# Side-chain choices for a minibinder against a Parcubacteria glycosyltransferase

An arginine on one of the target's helices offers a binder two kinds of chemistry: a charged tip that can pair with an acid, and a long hydrocarbon stem that can lie against a leucine. It belongs to a glycosyltransferase family 1 protein from the Parcubacteria group, and the sequence here may represent a single domain. The binder is an 80-residue helical miniprotein.

Target sequence: MKICFLAHNLKENNGGGVLSLRLVEGIKNKLRCEAVCLTSENSGKSFEKPILYNNKLRLFYNFFRIRKIIKGCDIVHALDIYPYAMIGAIASLGLKKKFIITAVGSGALVYLYRPFYSRLIERVYRRADKVIAISNYTKREILNKIPDIKIEVINPGTDLSDKAQSSPREDYKDLKPYILSVGALRARKGYYNSIQYFSKISKVFPNLKYVIVGKSYNDKYSQKLKDLISANGLDGKILIFDNINTREELYSFYKNAELFCLLSKKIGYDVEGFGIVFLEAASFGLPVIGSKNCGAEDAISDGANGYLVDFNNKDNFADAVVKILKDKELKKKMSESSLVFVKNFSWDKKITEYIRIYRELGR

Starting binder sequence: SDDESDEERKKKNKKILKELDKSKSPHQKFLKPLYDDIKSSGDNSKESKLLLDDFLQFMFPPNKAGEKGESPDEYMKKLD

Predicted structure:
């Protein structure tokens, strides 16, 4: 069996790249199959061919080469919709290959609902022998537009290995106690709302800090967050760390936090597809708070290891935080629930589900 | 728009392909052979034909991309 994957990249510095890398390597190793992964950006993997260009017409010049590679494979598996599933659908036409799409977050929805693109993307979805959504939210939004496709949910996995070995940094000793968010400094992560909502929490817990760990990709946006903190009188109480470059440092922040929160917001069809950071936080025994009406609904067991809240409701978020932090027995119970819940999300279990699909399509 | 029938889309695509057939541009070197290889594969399903038709309209929209006064090289530069 030989599988042709299509992905953006296989880099570990972004959520999409980690997902793609874990899927390709996990499937390749567990099936002991041959695989090629066509990518837009070179990630240095031996099975990689970085021949998917971002430019529409430059990419088109490579379609015949892509089609020749696909002729040598049994399965074509696109690890996002635009342009990867479109490329796979077109380049595999008439070759009688099994075609699978993994629909990942905003990529699954943005072009499906965008005028001009929507008709083509609907046909790409319908061409697939199987569509795999990474969350129940993504599945529902696809079915709202294309009610008759074959679609099932397989959530992403998380690495459950050895997170206990990180040592807390001495310079962060004075941060305690704090609540934590982890995620890039982008509007979709809802920091404008969570920063403003922290004012209510800070009045109840004057010594509590809010720590945000995330890379900045836009200095203007990062400065807007700092200005917002100052405008709300929260200097010294909300702290942004955009220079955390190692997993050991990041794990120290998770290990020492009181709870984890991320108020992901929907911007058009740009949404939180699942929120792997919720599982990361849960693996350190943190209670977790996330937004309703996005992929986080699959990554949080509402009422058990945390709460799903309305992104636009300050009191809903603030009251959830206060309730957990005021009740030591509840907090302990949610911590224990997080450690149990996260065990359902091993990459081995998720890869086994993908292999079941491949075997069903190969029959 | 959504008002356009599948027959109208097919007619537009035939016009585009006829124009590309007459061209000696890099598009003809790669686009026509790919299209012909897909068509000759024996997949006659309605869904595959509609997908290919919609893809060609996505790549070469009929209202503006077909106008004279822009070389294929100029068009490619705008997309880089």
């Amino acid at each position: 069996m030989k599988i042709c994957f299509l992905a953006h990249n296989l880099k570990e510095n972004n959520g999409g790249g980690v997902l793609s890398l874990r899927l390709v390597e996990g499937i390749k190793n567990k099936l002991r199959c041959e695989a090629v992964c066509l990518t837009s950006e070179n990630s240095g993997k031996s099975f990689e061919k970085p021949i998917l260009y971002n430019n529409k017409l430059r990419l088109f010049y490579n379609f015949f080469r892509i089609r020749k590679i696909i002729k040598g494979c049994d399965i074509v598996h696109a690890l996002d919709i635009y342009p990867y599933a479109m490329i796979g659908a077109i380049a595999s036409l008439g070759l009688k290959k099994k075609f699978i799409i993994t629909a990942v977050g905003s990529g699954a929805l943005v072009y499906l609902y965008r005028p001009f693109y929507s008709r083509l993307i609907e046909r790409v979805y319908r061409r697939a022998d199987k569509v795999i959504a990474i969350s129940n939210y993504t599945k529902r939004e696809i079915l709202n537009k294309i009610p008759d496709i074959k679609i099932e949910v397989i959530n992403p996995g998380t690495d459950l290995s050895d997170k206990a070995q990180s040592s807390p940094r001495e310079d962060y000793k004075d941060l305690k106690p704090y609540i934590l968010s982890v995620g890039a400094l982008r509007a979709r992560k809802g920091y404008y709302n969570s920063i403003q909502y922290f004012s209510k929490i800070s009045k109840v817990f004057p010594n509590l800090k809010y720590v945000i760990v995330g890379k900045s990709y836009n200095d203007k946006y990062s400065q807007k967050l700092k200005d917002l903190i100052s405008a709300n009188g929260l200097d010294g109480k909300i702290l942004i760390f955009d220079n955390i470059n190692t997993r050991e440092e990041l794990y120290s922040f998770y290990k020492n936090a009181e709870l984890f929160c991320l108020l992901s917001k929907k911007i058009g069809y740009d949404v939180e597809g699942f929120g792997i950071v919720f599982l990361e936080a849960a693996s350190f025994g943190l209670p977790v708070i996330g937004s309703k009406n996005c992929g986080a609904e699959d990554a949080i067991s509402d009422g058990a290891n945390g709460y799903l809240v309305d992104f636009n409701n300050k009191d809903n978020f603030a009251d959830a935080v206060v309730k957990i932090l005021k009740d030591k027995e509840l907090k302990k119970k949610m911590s224990e629930s997080s450690l149990v819940f996260v065990k359902n999300f091993s990459w081995d279990k998720k890869i086994t589900e993908y292999i079941r699909i491949y075997r069903e399509l190969g029959r | 728009s959504d008002d356009e029938s599948d027959e109208e889309r097919k007619k537009k695509n035939k016009k585009i392909l006829k124009e590309l057939d007459k061209s000696k541009s890099p598009h003809q070197k790669f686009l026509k052979p790919l299209y012909d290889d897909i068509k000759s594969s024996g997949d006659n399903s309605k869904e595959s034909k509609l997908l290919l038709d919609d893809f060609l309209q996505f790549m070469f929209p009929p209202n503006k991309a077909g106008e004279k006064g822009e070389s294929p090289d100029e068009y490619m530069k705008k997309l880089d």

All the structures and binding outcomes that follow are computed, and none has been measured.

The arginine is target R123, and in the starting model it meets L50, L51 and D54 of the binder's third helix. That helix continues across a hydrophobic surface that includes target M86, I90 and F116, while the second helix lies against target Y61, F63 and R67. Each variant is compared with the reference, meaning the best design so far. Substitutions are always in the binder.

1. What does F55→A + M59→S do to helix 3? Result: the variant underperforms the starting design in silico. Binder F55 originally rests on target F63, M86 and I90, and binder M59 on target K56 and F60. With both side chains shortened, the binder cannot be placed reliably, so there are no new contacts to inspect. Lost hydrophobic packing is a likely cause, though the two substitutions cannot be judged separately.

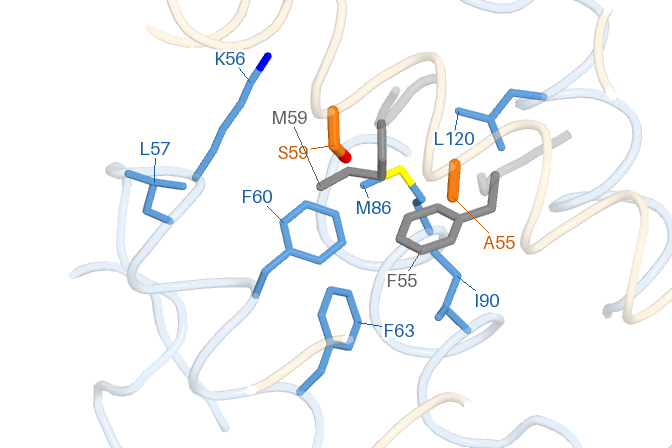
F55→A + M59→S, with old side chains in gray, new ones in orange and target residues, including K56, F60, F63, M86 and I90, in blue. The close-ups each come from a single predicted structure, whose polar contacts are dashed; a bond that most other predictions lack is treated as absent in the text.

2. How does P33→A in helix 2 fare? Result: it outperforms the start by a wide margin in silico and becomes the reference. The proline has no consistent contact, whereas alanine sits against target F64. The pose shifts, bringing binder F30 onto target F63 and F64 and binder K77 onto target L57, while binder D37 loses its salt bridge to target K71. Proline cannot donate a helical backbone hydrogen bond, so alanine may help both by regularizing the helix and by fitting against the ring.

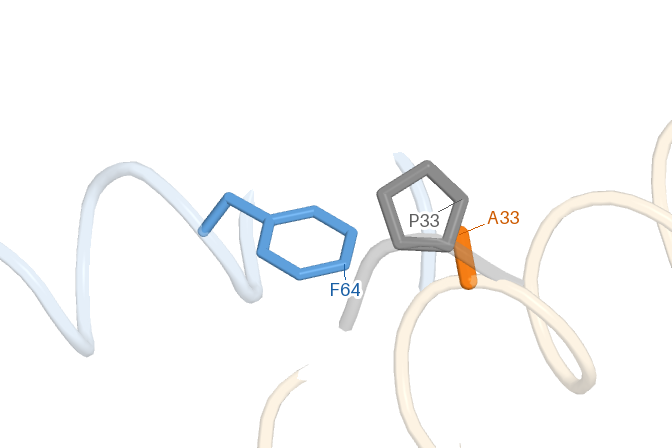
P33→A beside target F64.

3. What follows from L34→I + G66→L, in helices 2 and 3? Result: in silico, the pair outperforms the reference, and both substitutions are carried forward. Binder L34 touches target F63 and I90; isoleucine, branched nearer the backbone, touches F63 and F64. Binder L66 grazes target L57, where glycine had no steady partner. The pose moves again, separating binder F30 from target F63 and binder K77 from target L57. A closer aromatic fit or a steadier helix without glycine could explain the gain, but neither substitution is tested alone.

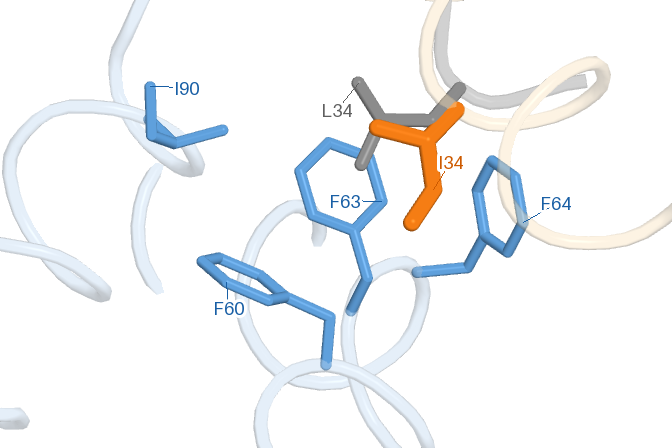
L34→I among target F60, F63, F64 and I90.

4. How does I38→Y + L51→M, also in helices 2 and 3, compare? Result: this combination underperforms in silico and is dropped. Binder I38 lies against target F63 and L93, but tyrosine only brushes L93. Methionine keeps the target partners of binder L51 (A89, I90, L93, R123 and R127) and adds V124. Other contacts rearrange, with binder I34 leaving target F64. The bulky tyrosine may fit poorly, or the flexible methionine may cost more to hold in place.

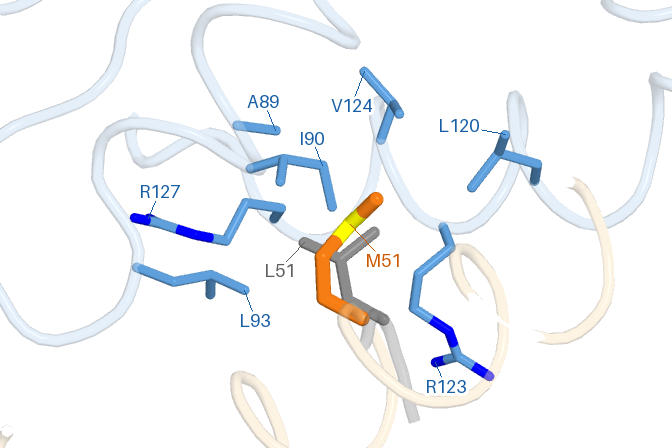
L51→M with target A89, I90, L93, R123, V124 and R127.

5. What happens when D37→A removes a charge from helix 2? Result: the variant roughly ties in silico, so the reference stays. Aspartate touches target F64 and forms a salt bridge with target R67; alanine keeps only the F64 contact. This bridge seems to contribute little overall, perhaps because pairing the charges barely repays the cost of taking them out of water.

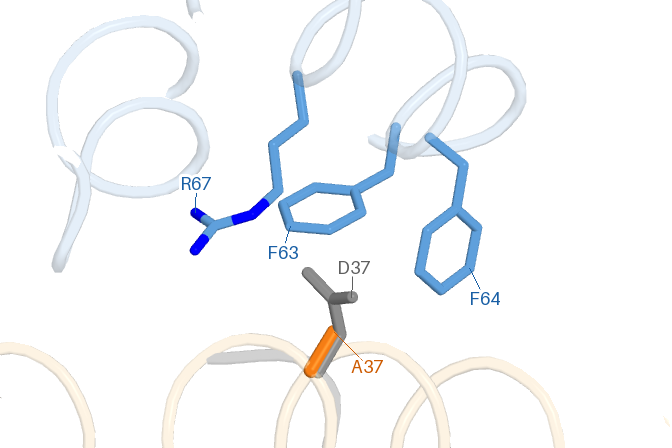
D37→A near target F63, F64 and R67.

6. Does A33→L, a larger side chain in helix 2, change the prediction? Result: it performs about the same in silico, and alanine is retained. Both residues lean on target F64, and leucine finds no further partner. The position appears to have room for extra bulk without rewarding it.

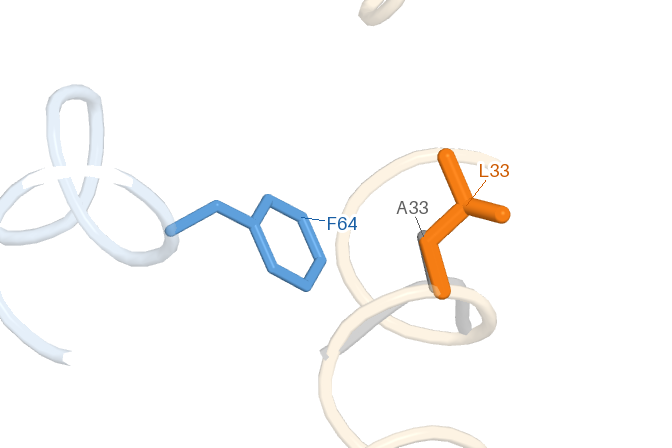
A33→L next to target F64.

7. What about F30→W, which enlarges a ring in helix 2? Result: variant and reference are about level in silico, and phenylalanine stays. Binder F30 contacts target F60, Y61 and F64, while tryptophan contacts F60 and Y61. The larger ring is accommodated, but it reaches no new part of the aromatic patch.

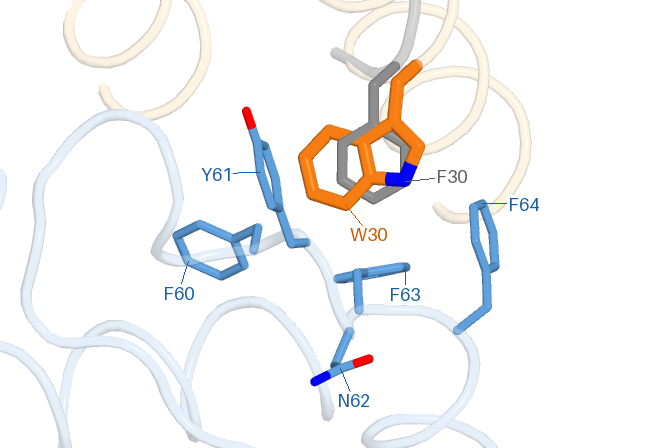
F30→W with target F60, Y61, F63 and F64.

8. How does the design respond to F30→E + P72→A, in helices 2 and 4? Result: there is no clear change in silico, and neither is kept. Glutamate gives up the ring's packing against target F60, Y61 and F64, merely skimming the first two. Binder position 72 has no stable contact as either proline or alanine. An acid is an unlikely match for this aromatic surface, and the contacts do not explain why it is tolerated.

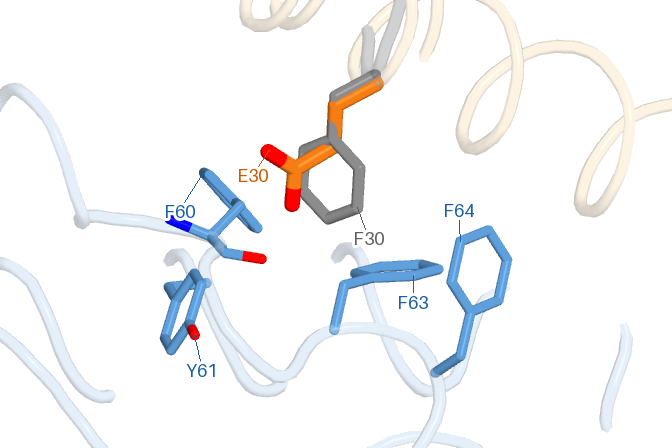
F30→E facing target F60, Y61, F63 and F64.

9. What comes of D37→E + N63→V, in helices 2 and 3? Result: the variant outperforms the reference in silico and replaces it. Glutamate, one carbon longer than aspartate, keeps the target F64 contact and R67 salt bridge, packs along R67 and also pairs with target K71. Valine settles on target F60, where asparagine had no lasting contact. As the pose shifts, binder L31 and I34 join F60, binder F55 leaves it, and binder F58 meets target Y82. Longer acidic reach and added hydrophobic cover are both plausible contributors.

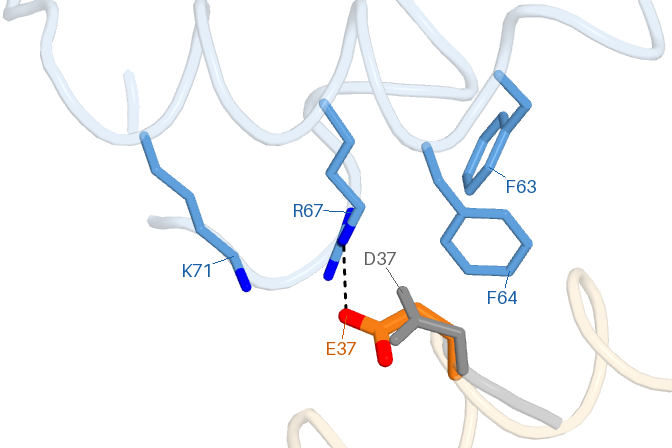
D37→E with target F63, F64, R67 and K71.

10. Where does E47→D + L51→W, both in helix 3, land? Result: it underperforms in silico, leaving the reference in place. Binder E47 only skirts target R123 and R126, whereas aspartate makes a salt bridge to R123. Tryptophan retains leucine's partners and adds target L120 and V124. New hydrogen bonds appear elsewhere, but binder H27, D54 and F58 lose packing against target Y61, L120 and Y82, respectively. The large ring may disturb the wider fit, although its effect is not isolated.

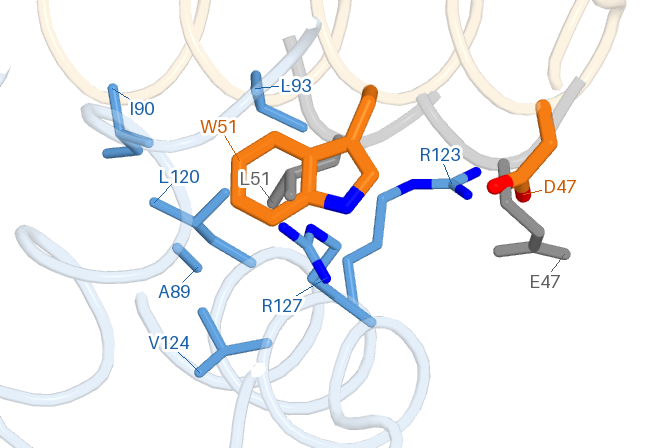
E47→D + L51→W with target A89, I90, L93, L120, R123, V124 and R127.

11. What is the effect of H27→T + F58→H, in helices 2 and 3? Result: the pair roughly matches the reference in silico and is not adopted. Threonine preserves histidine's hydrogen bond and packing with target Y61. At binder position 58, histidine still touches target Y82, F116, Y117 and L120, losing M86 but gaining a hydrogen bond to Y82. Each replacement seems to do much of its predecessor's job, with small gains and losses elsewhere.

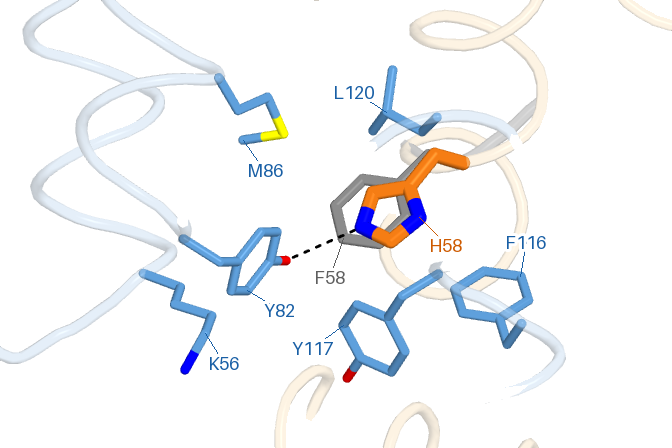
F58→H among target Y82, M86, F116, Y117 and L120.

12. How does helix 3 take D54→E + F58→N? Result: performance in silico is essentially unchanged, and so is the reference. Binder D54 forms salt bridges with target R119 and R123, while glutamate bridges only to R119. Asparagine keeps the ring's contacts with target F116 and L120 and hydrogen-bonds to the F116 backbone, but lets go of Y82, M86 and Y117. That bond, along with new packing of binder E47 on target R126 and binder L51 on target V124, may offset the losses.

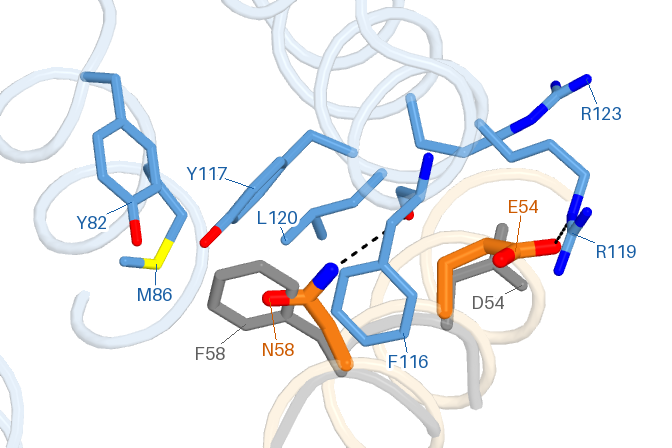
D54→E + F58→N with target Y82, F116, Y117, R119, L120 and R123.

13. What does H27→S + F30→H do in helix 2? Result: the variant underperforms by a large margin in silico and is set aside. Serine loses binder H27's packing on target Y61 and hydrogen-bonds to it through the binder backbone instead. Binder H30 keeps target Y61 and F64 but trades packing on F60 for a bond to its backbone. The pose shifts as well. Since position 30 accepts tryptophan and glutamate in other variants, the looser fit at 27, or the two changes together, is a likelier explanation than simply losing phenylalanine.

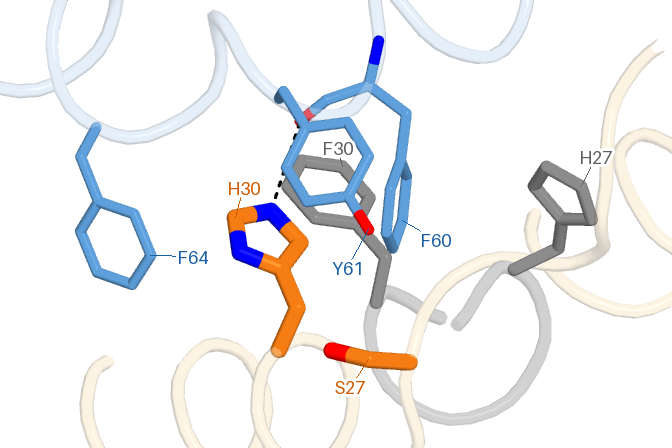
H27→S + F30→H beside target F60, Y61 and F64.

14. How does L50→E + M59→Y in helix 3 perform? Result: it comes out about even in silico and is not carried forward. Glutamate keeps leucine's packing against target R123 and adds a salt bridge. Tyrosine keeps methionine's contact with target F60 and extends to target M86, which gains binder F55 but loses binder F58. The contacts around M86 may simply be redistributed, and the extra charge pair brings no evident net benefit.

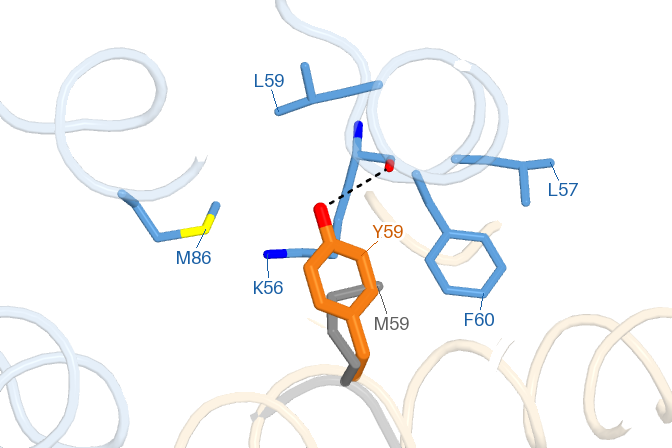
M59→Y with target K56, L57, F60 and M86.

The best design overall is variant 9, which carries P33→A + L34→I + D37→E + N63→V + G66→L. It far outperforms the start in silico, and its interface is predicted with confidence.

Final binder sequence: SDDESDEERKKKNKKILKELDKSKSPHQKFLKAIYDEIKSSGDNSKESKLLLDDFLQFMFPPVKALEKGESPDEYMKKLD

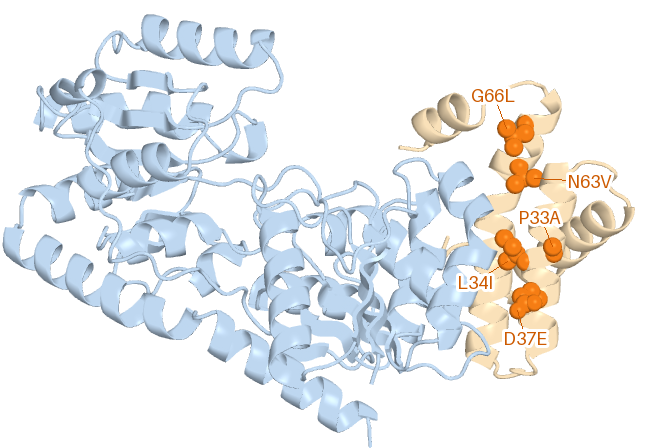
The final complex, with the target in pale blue, the binder in pale orange and side chains that differ from the start as orange spheres.

The predictions favor a binder that covers the target's aromatic patch of F60, Y61, F63 and F64. Alanine in place of proline at binder position 33 is the clearest single gain, and leucine serves about as well. Hydrophobic I34, V63 and L66 extend the cover toward target L57, and glutamate at 37 reaches target R67 and K71, though each arrives as half of a pair. Binder position 27 appears to suit a residue that both packs against and hydrogen-bonds to target Y61, as histidine and threonine do.

Along helix 3, the predictions favor leucine at 51 against target A89, I90 and L93, and large hydrophobic side chains at 55 and 59, with an acid at 54 facing the target's arginines. Binder positions 30 and 58 are more tolerant than their contacts suggest, and an extra salt bridge does not reliably improve predicted binding. The choices to avoid are proline at 33 and, on the evidence of paired substitutions, serine at 27 with histidine at 30, tyrosine at 38 with methionine at 51, aspartate at 47 with tryptophan at 51, and small side chains at both 55 and 59.